# Editing a nanobody against Sulfobacillus 6-phosphogluconolactonase

The target was 6-phosphogluconolactonase from Sulfobacillus: MSDPILHVGPTTPDTIHDLAQWLCQEAELAIRDRGRFLLALSGGSTPRQLYTLLAEPSWQQRLDWAHTLVFFSDERDVPPTHPDSNFKMASDALLSHLNPVPQAIYRWHTEYSPAMALADYRHHLTLDNTLPVPPTLDVVLLGLGPEGHTASLFPDRPVLDSEDIVSHTYVPTHNSWRYTFTLPLLNASRHIAFLVTGSEKQEIIDQIFTHQAAVPASMIHPVPGDVHWFLDSASAQRLNPNILPS

The starting binder was a nanobody (VHH): EVQLVESGGGVVQPGGSLRLSCAASGFTFSRYAMYWYRQAAGIERELIASIFEGGTTYYVDSVKGRFTISRDNSENTMYLQMNSLRAEDTGLYYCAKSRVRIRSWDPPVGVPGYWGQGTLVTVSS

Structure prediction before any mutation:
């Protein structure tokens, strides 16, 4: 088990640029070594900026999308055309602009019953049963909420104890149902990449790293994989080496 | 097991020099940010200098220009060269390892989580 790796940029755009560069490097290695890149995307406004950057003509060429299979680490239980859909956001910002298109784009089929949607996504994640359960994804992009949630894994929720690789779970604080990767799937991944920017994140980042808070995001310990945290100076402001925890 | 062992402390006159060493073991030394802290009697530990993967350094204003942090990754050893020493530099000097790897930094960040026992520096006439 390796320690987390922090990447701290001076601004949000610098941090996004660093993540994009790292992502392209990991894609190259995965495709060279294993013939494909298994990538899970997240929702949120900061990931949208990453997707917009990757969609620029000069950046599209840096990642071999034709050998990339795209998944989503969570999804709101809404139609894929709904403004709250993570698939809609990622498609508008990135996926619909790609030439060549990705080898596969696996959205959550939220129009199915929950049981069917989960079964469908398990099938995609195992690449039609050619991979073990849990499968090993190459990169999973994740965000961080102010209470330490990631994907749709919230504090003190039953989904944290799931032994399945995916779940359909209710989020009371948002009054919404979500489809989400679970800890077993996340802990089987090669690279977990948190993208966490802005001053509103400084308290939760301090709690995780300075105070070692037990929150859903800190439960992710892939073995033999690793965890990367892409922060900007605003989100990392309280990681001050002059201030020691008591 | 992470181990950090400081050496090189001693008694020196104002204006003098000392070189501190920190011998590290139990981790991949070249991959981690390393720090020097000092603690005067009755005061909290204060950061003096940082050195990151790749060799980039940071100094607090009070030592800038007088102290030089360096590392020898082949010997798993960090150093602090202290010149133009002053009475206010008296204290217990600690080597520290970041608990996490840090690949980019501006401004300096850190999560020091492993500590040596310290080496005493006394600056007196």
């Amino acid at each position: 088990m390796s320690d987390p790796i922090l990447h701290v940029g001076p601004t949000t755009p610098d941090t996004i640029h660093d993540l994009a560069q790292w992502l392209c490097q990991e894609a190259e290695l995965a495709i060279r070594d294993r013939g494909r890149f298994l990538l899970a995307l997240s929702g949120g406004s900061t990931p949208r900026q990453l997707y917009t950057l990757l969609a620029e003509p000069s950046w599209q060429q840096r990642l071999d999308w034709a050998h990339t299979l795209v998944f989503f680490s969570d999804e709101r239980d809404v139609p894929p055309t709904h403004p709250d859909s993570n698939f809609k956001m990622a498609s508008d910002a990135l996926l619909s602009h790609l030439n060549p298109v990705p080898q596969a784009i696996y959205r959550w089929h939220t129009e199915y019953s929950p049981a069917m949607a989960l079964a469908d996504y398990r099938h995609h994640l195992t690449l039609d049963n050619t991979l073990p359960v849990p499968p090993t994804l190459d990169v999973v992009l994740l965000g961080l909420g102010p209470e330490g949630h990631t994907a749709s894994l919230f504090p003190d929720r039953p989904v944290l104890d799931s032994e399945d690789i995916v779940s359909h779970t209710y989020v009371p604080t948002h009054n919404s149902w979500r489809y989400t990767f679970t800890l077993p799937l996340l802990n089987a991944s090669r690279h977990i990449a948190f993208l966490v920017t802005g001053s509103e994140k400084q308290e939760i980042i301090d709690q995780i790293f300075t105070h070692q808070a037990a929150v859903p995001a800190s439960m992710i310990h892939p073995v033999p994989g690793d965890v990367h945290w892409f922060l900007d100076s605003a989100s990392a402001q309280r990681l001050n080496p002059n201030i020691l925890p008591s | 097991e992470v181990q950090l062992v400081e050496s090189g402390g001693g008694v020196v006159q104002p204006g003098g020099s000392l070189r501190l060493s920190c011998a590290a073991s139990g981790f991949t030394f070249s991959r981690y940010a390393m720090y020097w802290y000092r603690q005067a009697a009755g005061i909290e530990r204060e950061l003096i200098a940082s050195i990151f993967e790749g060799g980039t350094t940071y100094y607090v204003d009070s030592v800038k220009g007088r102290f030089t942090i360096s590392r020898d990754n082949s010997e798993n050893t960090m150093y602090l060269q202290m010149n133009s020493l002053r009475a206010e530099d008296t204290g217990l000097y600690y080597c520290a390892k970041s608990r996490v790897r840090i690949r980019s930094w501006d401004p300096p960040v850190g999560v020091p989580g492993y500590w040596g026992q310290g080496t005493l520096v006394t600056v007196s006439s």

Residues are numbered sequentially along each chain, not by an antibody scheme. All structures and binding effects here were computed, not measured.

The site included a target strand, Ile5 to Gly9, the helical residue Phe209, and loop residues from Leu239 to Leu244. The binder's third complementarity-determining region (CDR3) paired with the strand through backbone hydrogen bonds and also reached target Phe209 and Leu239. Binder framework residues Tyr37, Arg45, Leu47 and Trp115 covered a patch formed by target Pro241, Asn242 and Leu244, while CDR1 Tyr32 hydrogen-bonded to target Asp3.

Each trial edited CDR3 of the incumbent, the best design so far, and was judged against it.

## Trial 1: R103Y

R103Y was read as a probable loss in affinity. Both arginine and tyrosine made a backbone hydrogen bond with target Leu6 and lay against target His7, but the pose shifted. Although new contacts formed elsewhere, binder Tyr32 lost its packing on target Asp3, and binder Tyr37 and Arg45 left target Leu244. The rigid ring may have been harder to accommodate beside the strand than a flexible chain. Arg103 stayed.

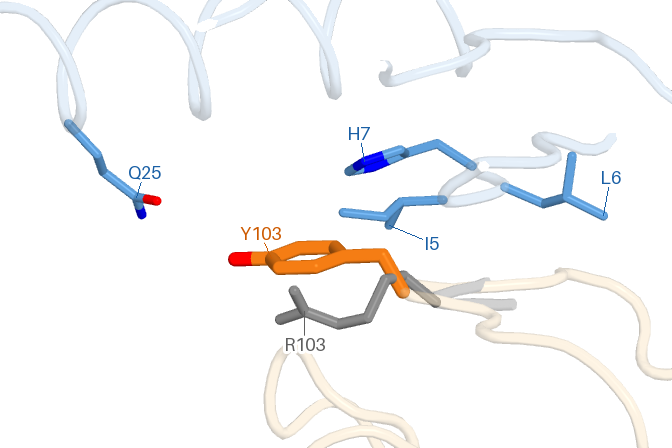
R103Y, with the old side chain gray, the new one orange, and target Ile5, Leu6 and His7 blue. In every panel, a dashed line is a polar contact in that particular model; the text counts only contacts that most of the models share.

## Trial 2: G110L

When G110L was modeled, the complex was greatly destabilized. Binder Gly110 had made a backbone hydrogen bond with target Leu239, whereas the variant could not be placed reliably. Glycine has no side chain and may have allowed a close approach that leucine hindered. The edit was dropped.

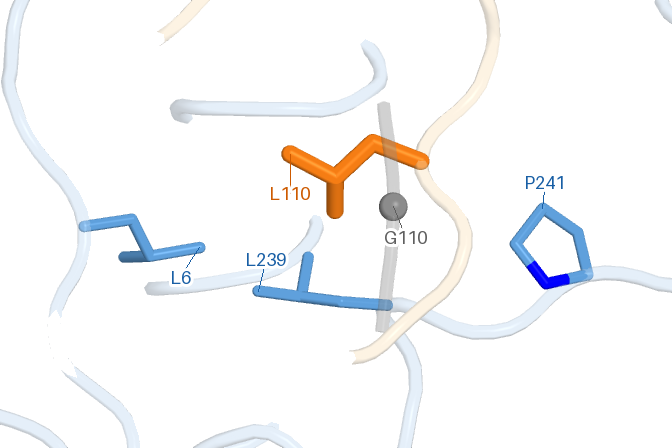
G110L beside target Leu6, Leu239 and Pro241.

## Trial 3: P107V

P107V was evaluated next, and the result was predicted to bind far more tightly than the incumbent. Proline had only grazed target Ser233; valine packed against target Val8, Pro10 and Ser233. Binder Trp105 also gained contacts with target Gly9 and Asp14, although binder Val100 left target Phe209. The compact, branched side chain probably suited this largely nonpolar patch, and removing the proline ring may have let the loop settle. P107V was carried forward.

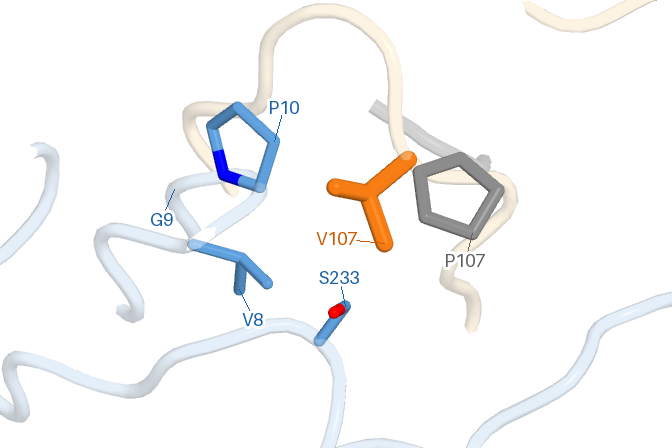
P107V beside target Val8, Gly9, Pro10 and Ser233.

## Trial 4: W105Y

For W105Y, the computed verdict was roughly neutral for binding. Tryptophan had spanned target Gly9, Pro10, Asp14 and Asp18. The smaller tyrosine lost the aspartates but made a backbone hydrogen bond with target Val8, so gains and losses may have balanced. The incumbent was kept.

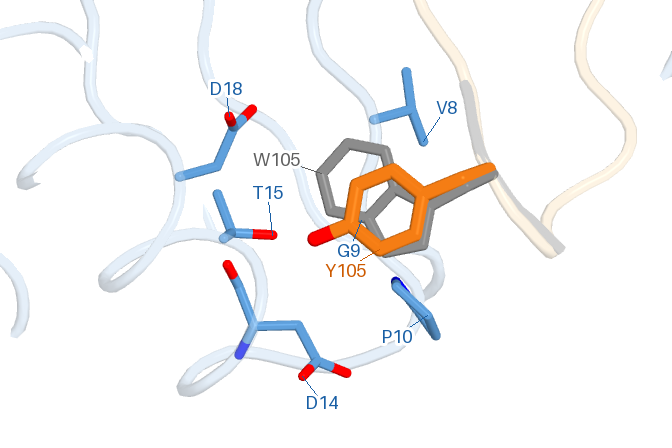
W105Y beside target Val8, Gly9, Pro10, Asp14 and Asp18.

## Trial 5: V109K

The reading on V109K was a large predicted loss in affinity. Valine had rested against target Val8 and Leu239, and no dependable pose emerged with lysine. A long, charged side chain was presumably a poor match for these hydrophobic neighbors. Binder Val109 remained.

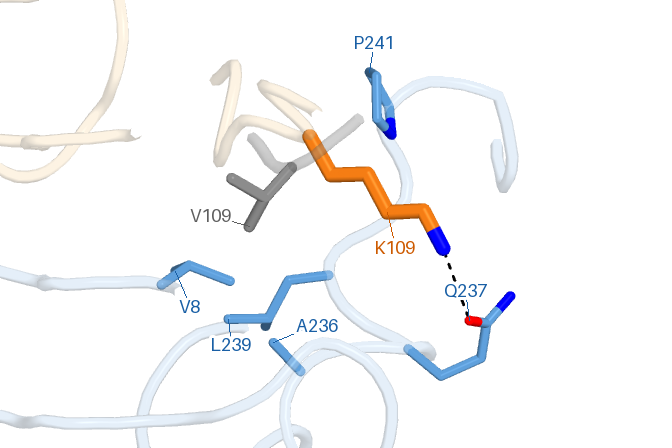
V109K among target Val8, Ala236 and Leu239.

## Trial 6: V107W

Modeling V107W gave a less stable complex. Tryptophan kept valine's contact with target Ser233 but lost target Val8 and Pro10, and binder Trp105 came away from target Gly9, Pro10 and Asp14. The bulky ring apparently could not sit where valine had and disturbed its neighbor, so a larger side chain yielded less packing. Binder Val107 was retained.

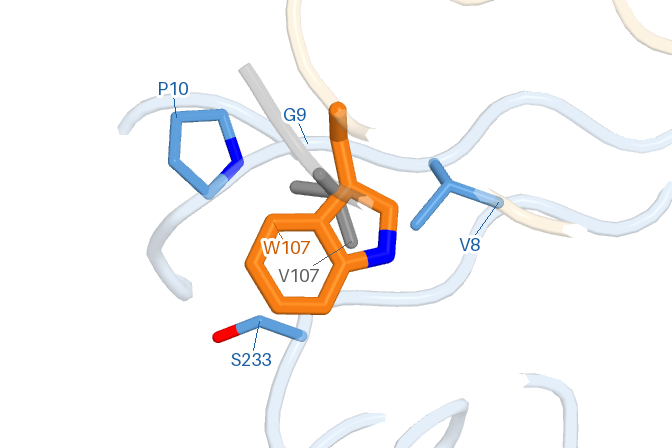
V107W beside target Val8, Pro10 and Ser233.

## Trial 7: V111F

On evaluation, V111F gave a binder expected to hold far more loosely than the incumbent. Phenylalanine touched target Phe209 and Leu239, just as valine had. Elsewhere, binder Arg99 lost its packing on target Gln212, and binder Pro108 left target Pro241. Extra bulk may have displaced the loop, though these changes hardly explained so large a penalty. The edit was set aside.

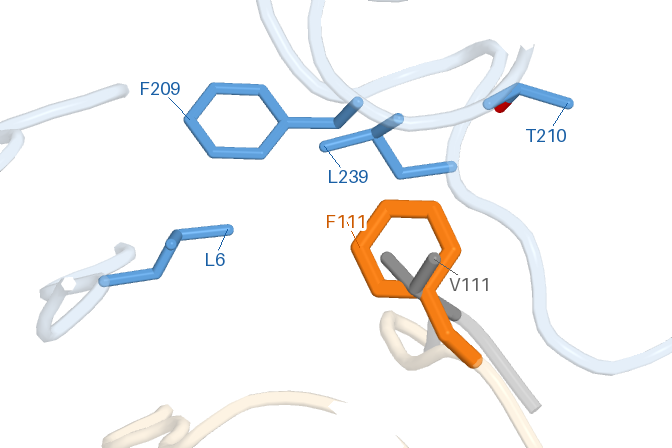
V111F among target Leu6, Phe209 and Leu239.

## Trial 8: G110K

The edit was G110K, and the predicted verdict was destabilizing. The backbone hydrogen bond with target Leu239 survived, lysine reached target Pro241, and binder Tyr58 gained a hydrogen bond to target Asn242. However, binder Tyr37 lost its hydrogen bond to the backbone of target Pro241, and both it and binder Arg45 left target Leu244. The added side chain seemed to pry the target loop from the framework. Glycine stayed.

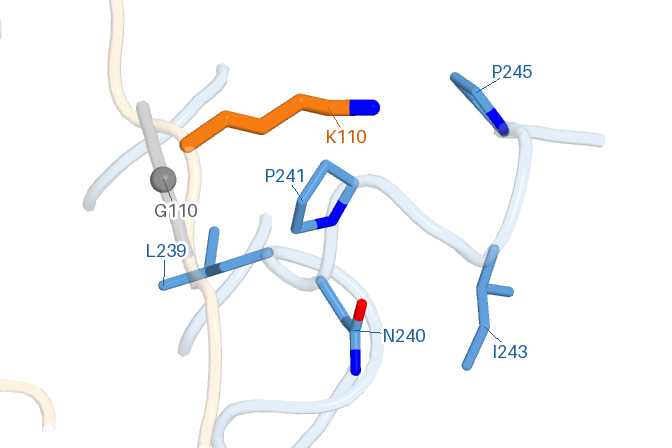
G110K beside target Leu239, Asn240 and Pro241.

## Trial 9: W105E

W105E was read as making no real difference to predicted affinity. Tryptophan's contacts with target Gly9, Pro10, Asp14 and Asp18 disappeared, and glutamate found no lasting partner, perhaps because the aspartates shared its negative charge. The result suggested that tryptophan's broad contact had brought little net benefit. The incumbent stood.

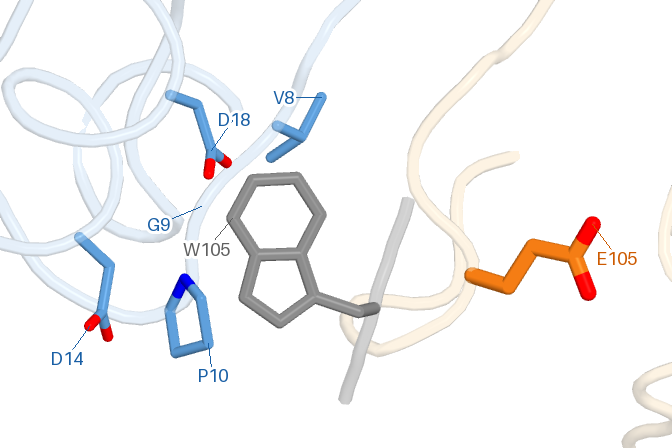
W105E with target Gly9, Pro10, Asp14 and Asp18.

## Trial 10: V100P

When V100P was modeled, the complex was severely destabilized. Valine had packed against target Pro4 and Leu6, but the variant's placement was too uncertain to assign contacts. Proline restricts backbone geometry and may have distorted the stretch where neighboring binder Arg101 paired with the target strand. Valine was kept.

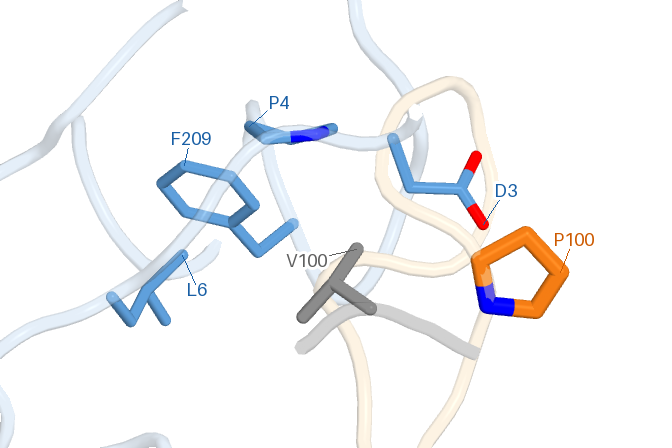
V100P laid onto the earlier design's pose, with target Pro4, Leu6 and Phe209.

## Trial 11: V109L

Evaluation of V109L predicted a much looser binder than the incumbent. Like lysine, leucine gave no trustworthy pose to compare with valine's packing on target Val8 and Leu239. Since leucine is also hydrophobic, charge alone could not explain both results. Valine's small size, or its branching next to the backbone, probably mattered. The incumbent was unchanged.

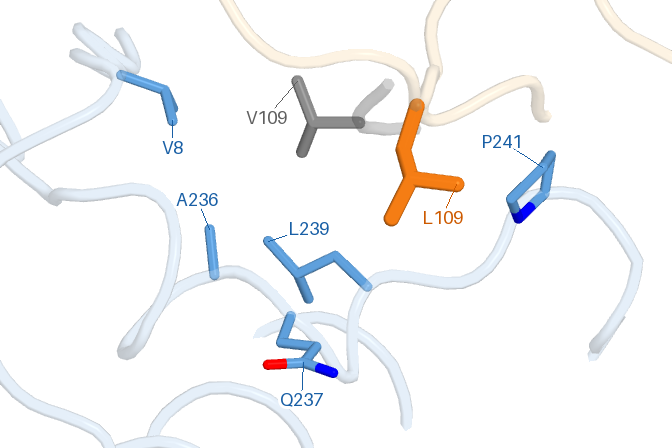
V109L among target Val8, Ala236 and Leu239.

## Trial 12: R103S

For R103S, the modeled verdict was essentially neutral. Serine preserved arginine's backbone hydrogen bonds with target Leu6 and Val8, although binder Trp105 lost touch with target Asp14. Position 103 appeared to work mainly through its backbone, with the earlier tyrosine result suggesting limits to its tolerance. Arginine remained.

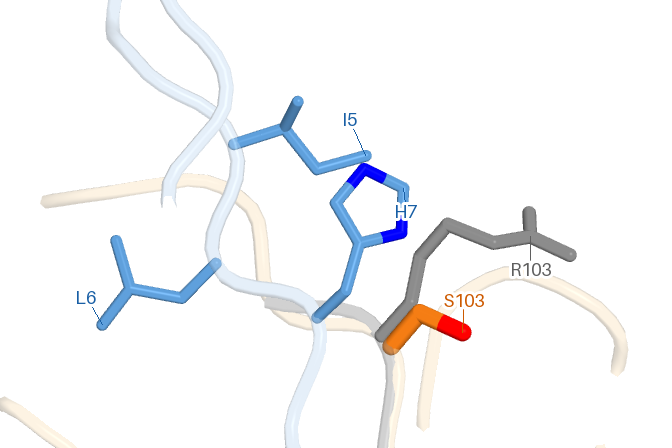
R103S alongside target Ile5, Leu6 and His7.

## Trial 13: P112V

The reading on P112V was a predicted gain in affinity. Proline had only brushed target Leu244, and valine only brushed target Pro245, so direct contact did not explain the gain. Binder Asp106 newly packed against target Pro10, hinting that releasing the proline constraint let CDR3 adjust. The incumbent became P107V+P112V.

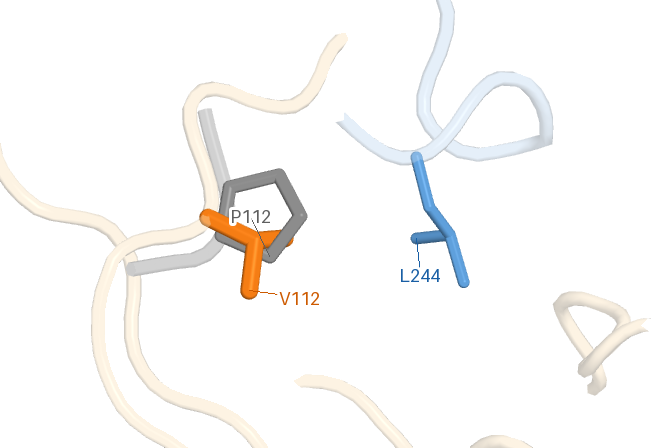
P112V near target Leu244.

## Trial 14: G110I

With G110I, the modeled complex was destabilized. Isoleucine kept glycine's backbone hydrogen bond with target Leu239 and added packing on target Pro241. Despite other gains along CDR3, binder Tyr37 lost its hydrogen bond to target Pro241 and its packing on target Pro241 and Leu244. As with lysine, the side chain seemed to compete with the framework for this loop. The edit was not kept.

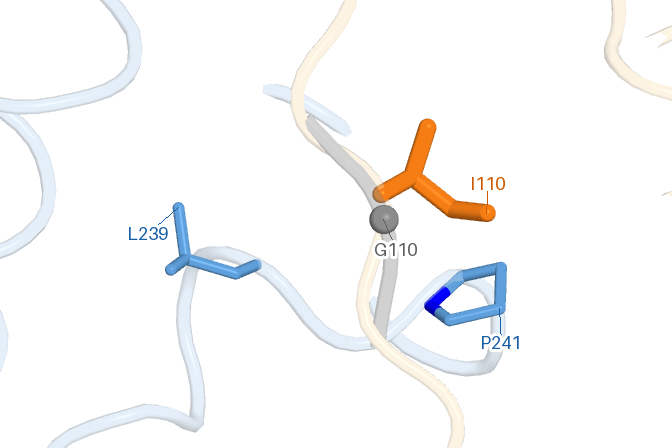
G110I beside target Leu239 and Pro241.

## Trial 15: W105M

W105M was then evaluated, giving a tighter predicted binder than the incumbent. Methionine kept the backbone hydrogen bond with target Val8 that tryptophan made in this background, along with packing on target Gly9, Pro10 and Asp18. Packing on target Val8 and Asp14 was lost, as was binder Asp106's contact with target Pro10. The contacts alone did not explain the gain, though a flexible nonpolar chain may have fitted with less strain. W105M was carried forward.

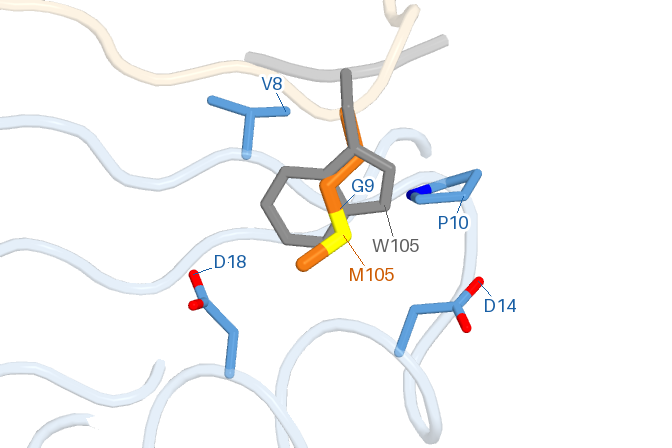
W105M beside target Val8, Gly9, Pro10 and Asp18.

## Trial 16: G110K

G110K was applied to the updated incumbent, and the computed verdict was strongly destabilizing. Lysine again kept the backbone hydrogen bond with target Leu239 and touched target Pro241, while binder Tyr37 lost its hold on target Pro241 and Leu244. New CDR3 contacts with target Phe209 and His7 evidently did not compensate. Glycine was retained.

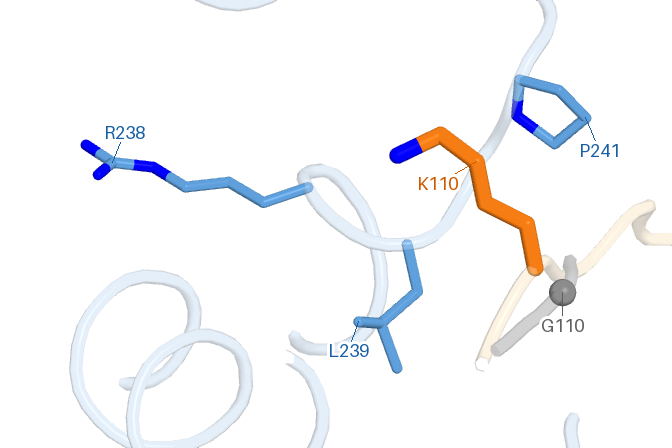
G110K beside target Arg238, Leu239 and Pro241.

## The final design

The best design was W105M+P107V+P112V. Its interface was modeled with confidence, and it was predicted to bind far better than the start.

Its sequence was: EVQLVESGGGVVQPGGSLRLSCAASGFTFSRYAMYWYRQAAGIERELIASIFEGGTTYYVDSVKGRFTISRDNSENTMYLQMNSLRAEDTGLYYCAKSRVRIRSMDVPVGVVGYWGQGTLVTVSS

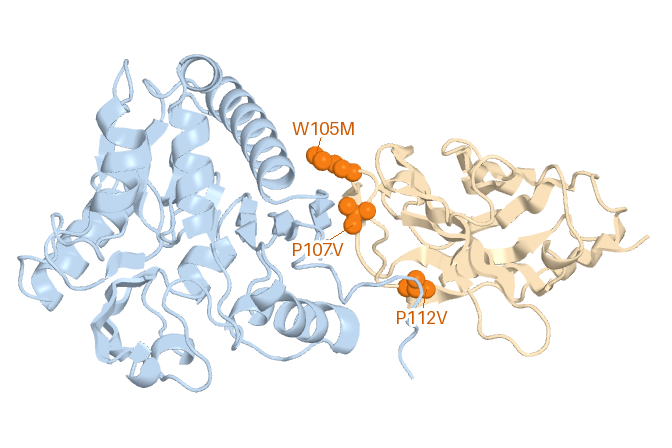
The final complex, with the target pale blue, the binder pale orange and the side chains of W105M+P107V+P112V as orange spheres.

## What this target wants from a binder

The predictions favored a CDR3 whose backbone, at positions 101, 103 and 105, paired with target Pro4, Leu6 and Val8. Compact hydrophobic side chains supplied the surrounding packing: binder Val100 on target Pro4 and Leu6, Val107 on target Val8 and Pro10, Val109 on target Val8 and Leu239, and Val111 on target Phe209 and Leu239. Glycine was preferred at binder position 110, probably because it bonded to target Leu239 while leaving framework Tyr37 room to hold target Pro241 and Leu244.

Other binder positions allowed more choice. Arginine and serine served about equally at 103. Methionine was favored at 105, where tryptophan, tyrosine and glutamate were comparable, and valine was favored at 112 despite little direct contact.

The predictions argued against proline at 100, 107 and 112, the aromatic residues tried at 103, 107 and 111, longer side chains at 109, and every side chain tried at 110.